The target is an MPN domain-containing protein from Lachnospiraceae, and the sequence used here may cover just one domain of it.

Target sequence: MRITTYKTELNQDNLNVLVKEKSCNCTGVETLNTPSLIAEMFNVVFRLNKQTEEYLYMIALDNKGKPLGVFEISHGMVNMTICNPREIFIKALLCGASGIVIAHNHPSGDTTPSKEDIESYNRLKEAGKLIGINVLDSVIVGNSYYSFHENGI

Starting design, a 64-residue minibinder: SAAARIDLRNPKERRVIVQQLALPRDESADVFRDFSRAMFRRHGVDQTDAQIERLRRFGEIVRQ

The two are predicted to dock like this:
Amino acid sequence: MRITTYKTELNQDNLNVLVKEKSCNCTGVETLNTPSLIAEMFNVVFRLNKQTEEYLYMIALDNKGKPLGVFEISHGMVNMTICNPREIFIKALLCGASGIVIAHNHPSGDTTPSKEDIESYNRLKEAGKLIGINVLDSVIVGNSYYSFHENGI
Amino acid sequence: SAAARIDLRNPKERRVIVQQLALPRDESADVFRDFSRAMFRRHGVDQTDAQIERLRRFGEIVRQ
Repeated sequence: MRITTYKTELNQDNLNVLVKEKSCNCTGVETLNTPSLIAEMFNVVFRLNKQTEEYLYMIALDNKGKPLGVFEISHGMVNMTICNPREIFIKALLCGASGIVIAHNHPSGDTTPSKEDIESYNRLKEAGKLIGINVLDSVIVGNSYYSFHENGI
Repeated sequence: SAAARIDLRNPKERRVIVQQLALPRDESADVFRDFSRAMFRRHGVDQTDAQIERLRRFGEIVRQ
């Protein structure tokens, strides 16, 4: 399927706008509606399981679950999880998302969620409920993947 | 409640919310409320007090 990456920039009036960064085809991934396919896409397109730092991405989805785009939210030092709910929702709102999935890697290879990973996810879900954007899953990538949705979080 | 729900189908409402999120983190609840009401009115949208309170709570969570 076609995977398109976006970022935000300020325009002449200092208003946030979407800017397309790049597009590529992810052969063998036909949808992003299951955690295993989401993890495969991130490993093929972004090499998420091979990064030495923690990276946080967001997939924006329409009301039919189709991907609107992929965003890199942040990256940081080893053993740091950077969550920026403000930037996540700015990007989701600008692209007209009805739902989002977040994903990040653990460079150690261990996909067990930290307390901070769980707290950040719950904060995003609470904020999403208030504004009407569904936070559908968080996927941790390492030697395998861990889906919060699959594990009842 | 349904009366407090934010209607994200309107692109003008989405844009106003994005502008609110661009405000500095140290803005007070009163500044947020006044900005919200003023910006929505400039786009021809009247919000209820319940909708404004929901937006304020949203802003509080995402700015922590």

The site on the target was a largely hydrophobic surface formed by two helical stretches, P85 to L94 and R123 to I131, bordered by loop residues G96, G132 and I133 and strand residues L15 and N16. All structures and binding outcomes described here were estimated by computation, and none was measured. Each step applied one or two mutations to the template, meaning the best design up to that point.

## Step 1: L8Q

Binder loop residue L8 rested against the target's L93, I131, G132 and I133. L8Q yielded a binder predicted to grip the target far less firmly than the template did. The variant could not be placed reliably, probably because a polar amide suited this greasy patch poorly. Leucine stayed.

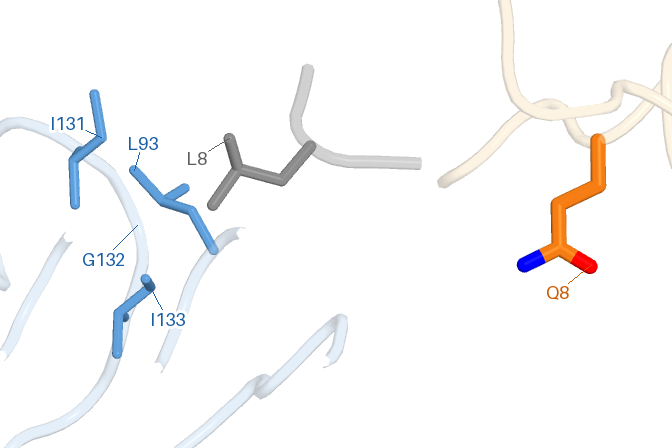
L8Q is laid onto the template's pose, with the old side chain gray, the new one orange and target residues L93, I131, G132 and I133 blue. The close-ups each come from a single predicted structure, whose polar contacts are dashed; the text counts only contacts that most of the models share.

## Step 2: Q20A

Q20, in the binder's first helix, had no lasting contact with the target. The prediction for Q20A was improved binding, and it entered the template. Alanine made no steady contact either, but binder R54 gained hydrogen bonds to the backbone of target K129 and L130, while binder I6 left target I131. Alanine favors helices and may have steadied this one.

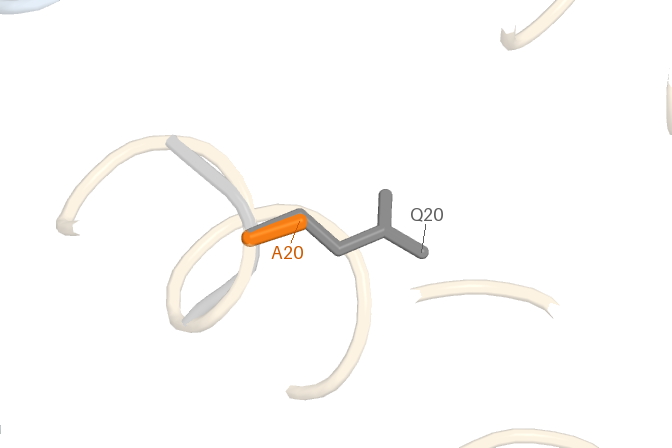
Q20A is shown with no target residue near enough to draw.

## Step 3: Q19F and L21N

In the first helix, binder Q19 touched target L15, while binder L21 lay against target F89 and I90 and hydrogen-bonded through its backbone to R86. In silico, the affinity of the Q19F and L21N variant declined, and the template was kept.

The binder shifted, with F19 meeting target L93 and I131, and N21 touching target L15 and N16 and hydrogen-bonding to the latter. The new contacts apparently did not repay the lost ones, though neither mutation could be blamed alone.

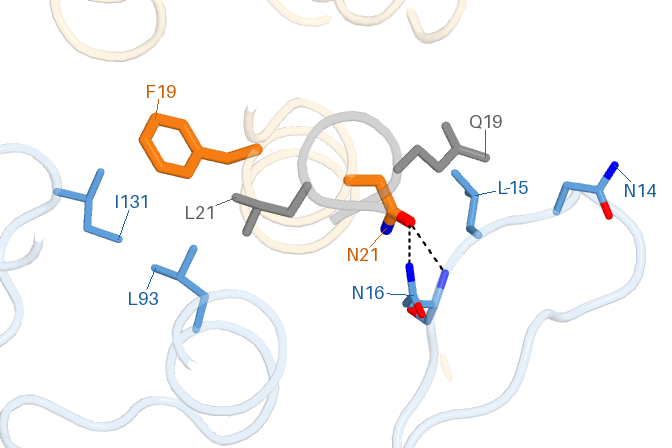
L21N and Q19F are shown near target N14, L15, N16, L93 and I131, with the old binder laid onto the new pose.

## Step 4: L21E and I61L

Binder L21 engaged target R86, F89 and I90, and I61, in the binder's fourth helix, touched target R123, E126 and A127. With L21E and I61L, the complex was expected to form far less readily, so neither was kept. No trustworthy pose emerged. Placing a charge against hydrophobic residues was a plausible cause, but the altered shape at position 61 may also have mattered.

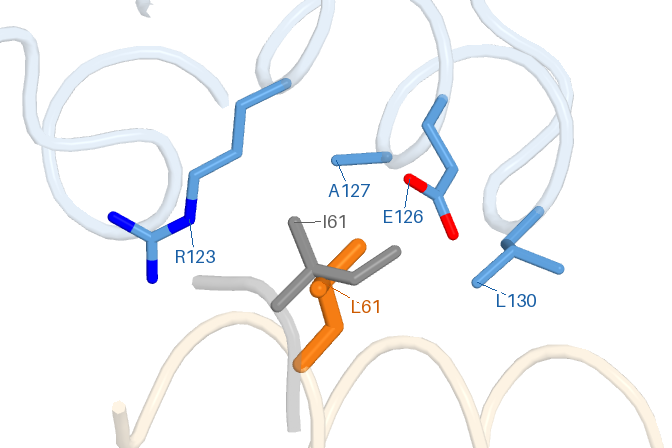
I61L is shown beside target R123, E126, A127 and L130.

## Step 5: D34H

D34, in the binder's second helix, made no steady contact with the target. Computed binding strength for D34H was far higher than for the template, and the mutation was carried forward.

Histidine also stayed off the interface. Elsewhere, binder V62 gained a backbone-to-backbone hydrogen bond with target R86, while binder L21 left target F89 and binder R54 lost its two hydrogen bonds. These changes did not clearly explain so large a gain, which may have arisen through the binder's own fold or charge.

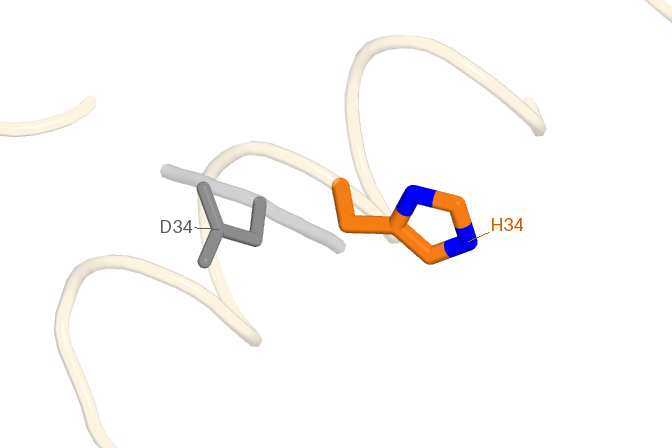
D34H is shown with no target residue within drawing range.

## Step 6: R15A and Q19L

This step paired R15A with Q19L in the first helix, where binder R15 had no steady partner and Q19 touched target L15. The pair hurt predicted binding badly and was dropped.

A15 made no steady contact, and L19 only grazed target L15. Binder I17 and V18 lost their respective contacts with target I131 and I90, and binder R25 came near the similarly charged target R86. The helix may have sat less snugly.

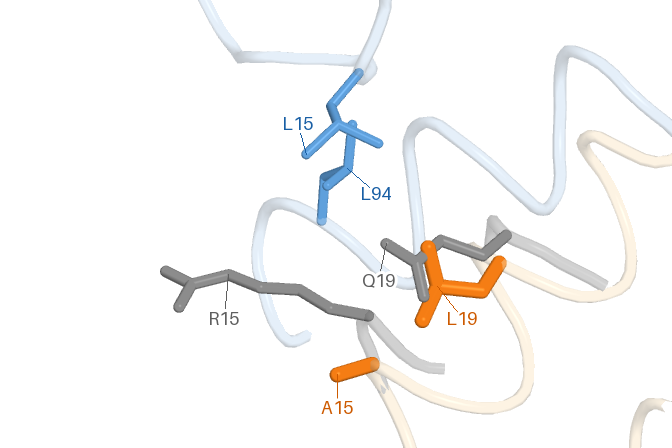
Q19L and R15A are shown with target L15 and L94.

## Step 7: R57A

R57, in the binder's fourth helix, leaned on target L130. R57A gave a binder modelled to hold the target far less firmly, so arginine remained. Alanine still touched L130, and binder R25 again approached target R86. The shorter side chain perhaps covered less of the leucine, but the contacts left the size of the loss unexplained.

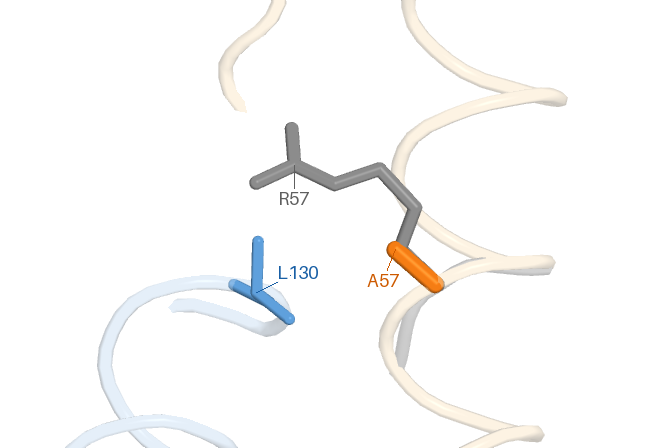
R57A is shown next to target L130.

## Step 8: R5D

In the template, binder loop residue R5 touched target L130 and G132. The computed result for R5D was greatly impaired binding, and it was discarded.

Aspartate kept neither contact, and binder I17 lost target I131. Binder R25 neared target R86, while binder R54 regained its hydrogen bonds. A short, acidic side chain probably could not replace arginine's long reach over this surface.

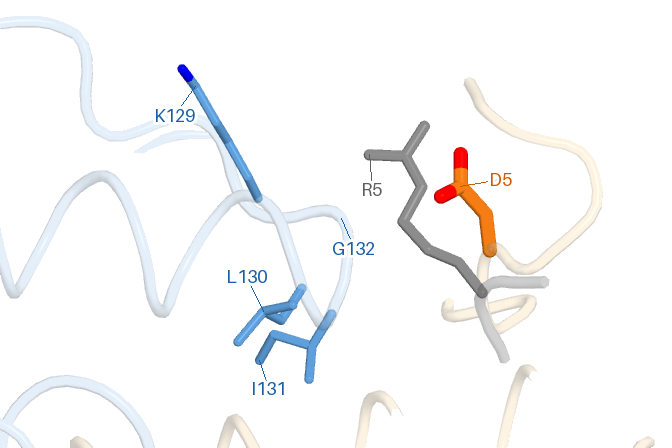
R5D is shown with target K129, L130, I131 and G132.

## Step 9: A22G

A22, in the binder's first helix, only brushed target R86. The modelled affinity of A22G fell far below the template's, and alanine was retained.

Glycine grazed target L15 in a shifted pose. Binder R14 lost its hydrogen bond to target L93, and binder I17 and V18 came away from target I131 and I90. Glycine's flexibility may have loosened the helix that carried all three.

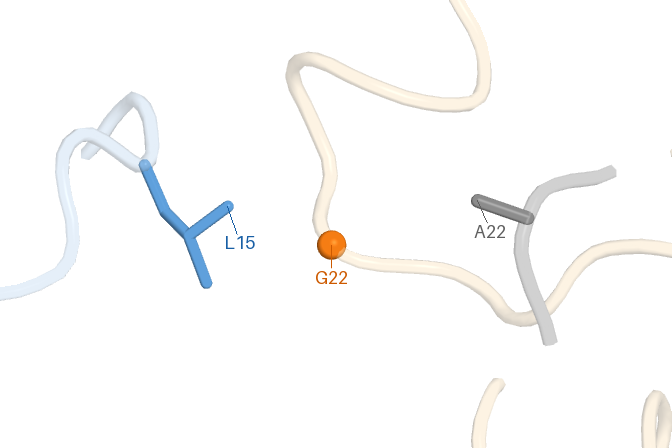
A22G is shown near target L15, with the old binder laid onto the new pose.

## Step 10: A20Q

Binder A20 had no steady target contact, and A20Q restored the starting residue. The complex was predicted to form less readily, so alanine stayed. Glutamine again found no partner on the target. This agreed with step 2 and suggested an indirect benefit of alanine that persisted alongside H34.

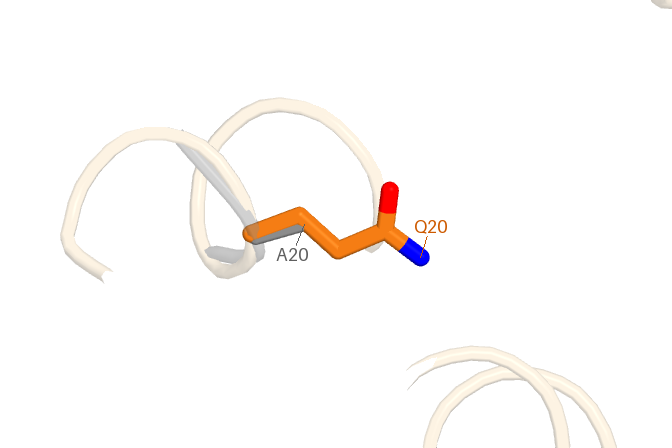
A20Q is shown with no target residue close enough to include.

## Step 11: R14L

R14, in the binder's first helix, lay against target L93 and G96 and hydrogen-bonded to the L93 backbone. Predicted binding strength for R14L was far lower, and the template stood.

Leucine still touched L93 but lost G96 and the hydrogen bond. Binder V18 also left target I90, although binder L21 regained target F89. Hydrophobic contact alone seemed insufficient at position 14.

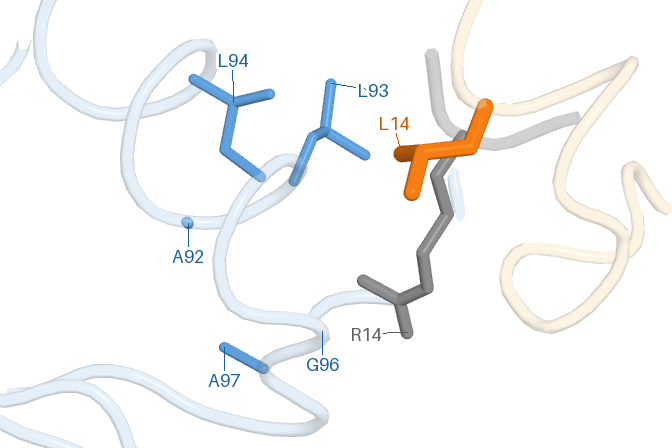
R14L is shown among target A92, L93, L94, G96 and A97.

## Step 12: R14K and A22S

R14K and A22S altered the binder arginine that engaged target L93 and G96 and the alanine that skimmed target R86. Together they sharply weakened computed binding and were set aside.

Lysine scarcely reached L93 and G96 and made no hydrogen bond, while serine brushed target N16 and R86. Binder L8 and I17 both lost target I131. Positive charge may not have replaced arginine's reach and hydrogen-bonding geometry, though serine could also have weakened the helix.

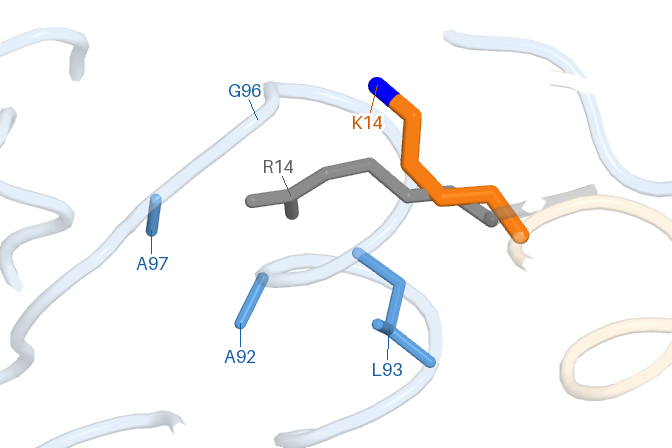
R14K is shown with target A92, L93, G96 and A97.

## Step 13: P24I and M39F

Neither P24, in a binder loop, nor M39, in its third helix, contacted the target steadily. P24I with M39F yielded a binder predicted to grip more firmly, and it became the template.

I24 lightly touched target R86, and F39 stayed off the interface. Binder I6 returned to target I131, and binder L21 settled against target R86 and F89. A change in the loop or the internal packing may have seated the binder better, but the two mutations' effects could not be separated.

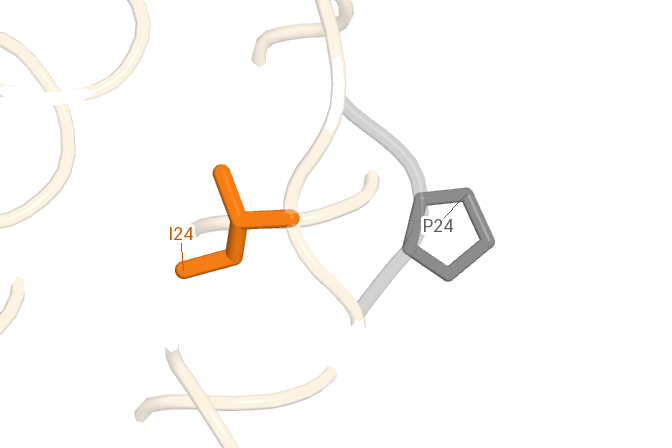
P24I is shown with no target residue near enough to appear.

## Step 14: I24Q and F58L

Binder I24 grazed target R86, and F58, in the fourth helix, nestled among target F89, A127, L130 and I131. In silico, affinity dropped steeply with I24Q and F58L, and both were rejected.

Q24 still grazed R86, while L58 kept three partners but lost target F89. Binder L21 and V62 lost F89 too. The aromatic ring probably helped organize this cluster, although F58L was not tested alone.

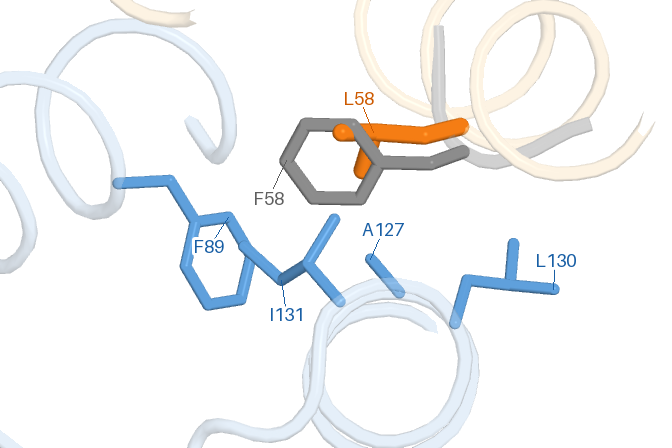
F58L is shown against target F89, A127, L130 and I131.

## Step 15: L23G

L23, in the binder's first helix, had no persistent target contact. After L23G, the complex was expected to form far less readily, so leucine was kept.

Glycine made no steady contact either. Binder I17 and V18 lost target I131 and I90, despite added contacts from binder L8 and R54. As at position 22, glycine may have undermined the helix or its support.

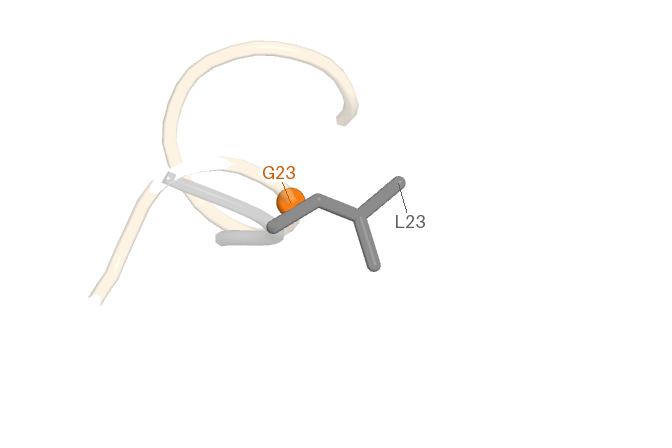
L23G is shown with no target residue in drawing range.

## Step 16: R14W and V62W

Binder R14 engaged target L93 and G96, while V62, in the fourth helix, touched target P85 and F89. Modelled binding strength with R14W and V62W was far lower, and neither was adopted. No dependable pose was found. Either bulky ring may have fitted poorly, and losing arginine had already been costly by itself, so V62W's share remained unknown.

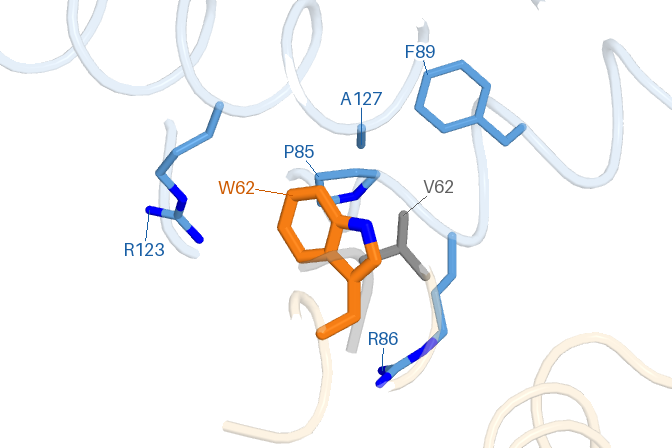
V62W is shown with target P85, R86, F89, R123 and A127.

## Step 17: R14S

R14S replaced the binder arginine that touched target L93 and G96 and bonded to the L93 backbone. It greatly hurt predicted binding and was not kept. The variant could not be positioned with confidence. Serine was probably too short to supply either the packing or the hydrogen bond.

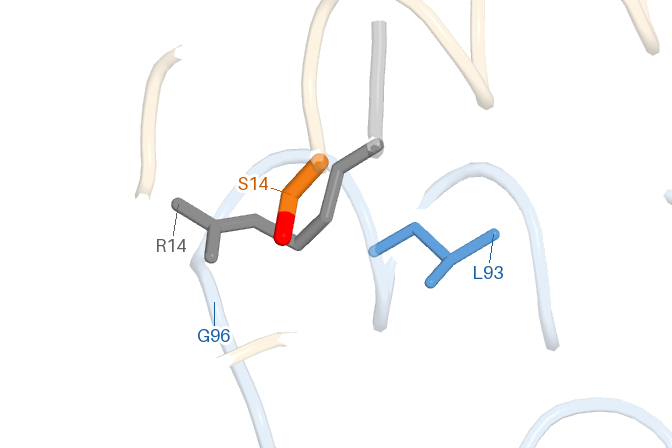
R14S is shown beside target L93 and G96.

## The resulting design

The best design came from step 13 and carried Q20A, P24I, D34H and M39F. It was predicted to bind far better than the starting design, with a confidently modelled interface.

Final sequence: SAAARIDLRNPKERRVIVQALALIRDESADVFRHFSRAFFRRHGVDQTDAQIERLRRFGEIVRQ

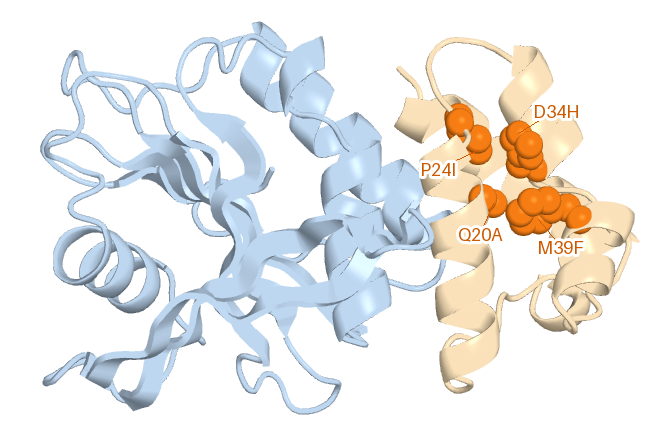
The final complex is shown with the target pale blue, the binder pale orange and the side chains that differ from the start as orange spheres.

## What the predictions favored

The predictions favored hydrophobic cover over target F89, I90, L93, L130 and I131. Binder I6, L8, I17, V18, L21 and F58 supplied it, and I61 and V62 extended it, though only L8 among these was mutated alone. Long arginine side chains were preferred at binder positions 5, 14 and 57, most clearly at 14, where arginine combined packing with a hydrogen bond to the target backbone.

The predicted gains came from positions with little or no target contact: alanine at 20, histidine at 34, and isoleucine at 24 together with phenylalanine at 39. Extra hydrogen bonds from binder R54 did not track the outcome. Likewise, binder R25 lay near target R86 in the best design as well as in several weaker ones.

The predictions argued against polar residues in the hydrophobic patch, glycine in the first helix, replacing R14 and, less certainly, shrinking F58. They favored keeping the first helix well seated, since every variant that pulled binder I17 off target I131, or binder V18 off target I90, was predicted to bind far more weakly.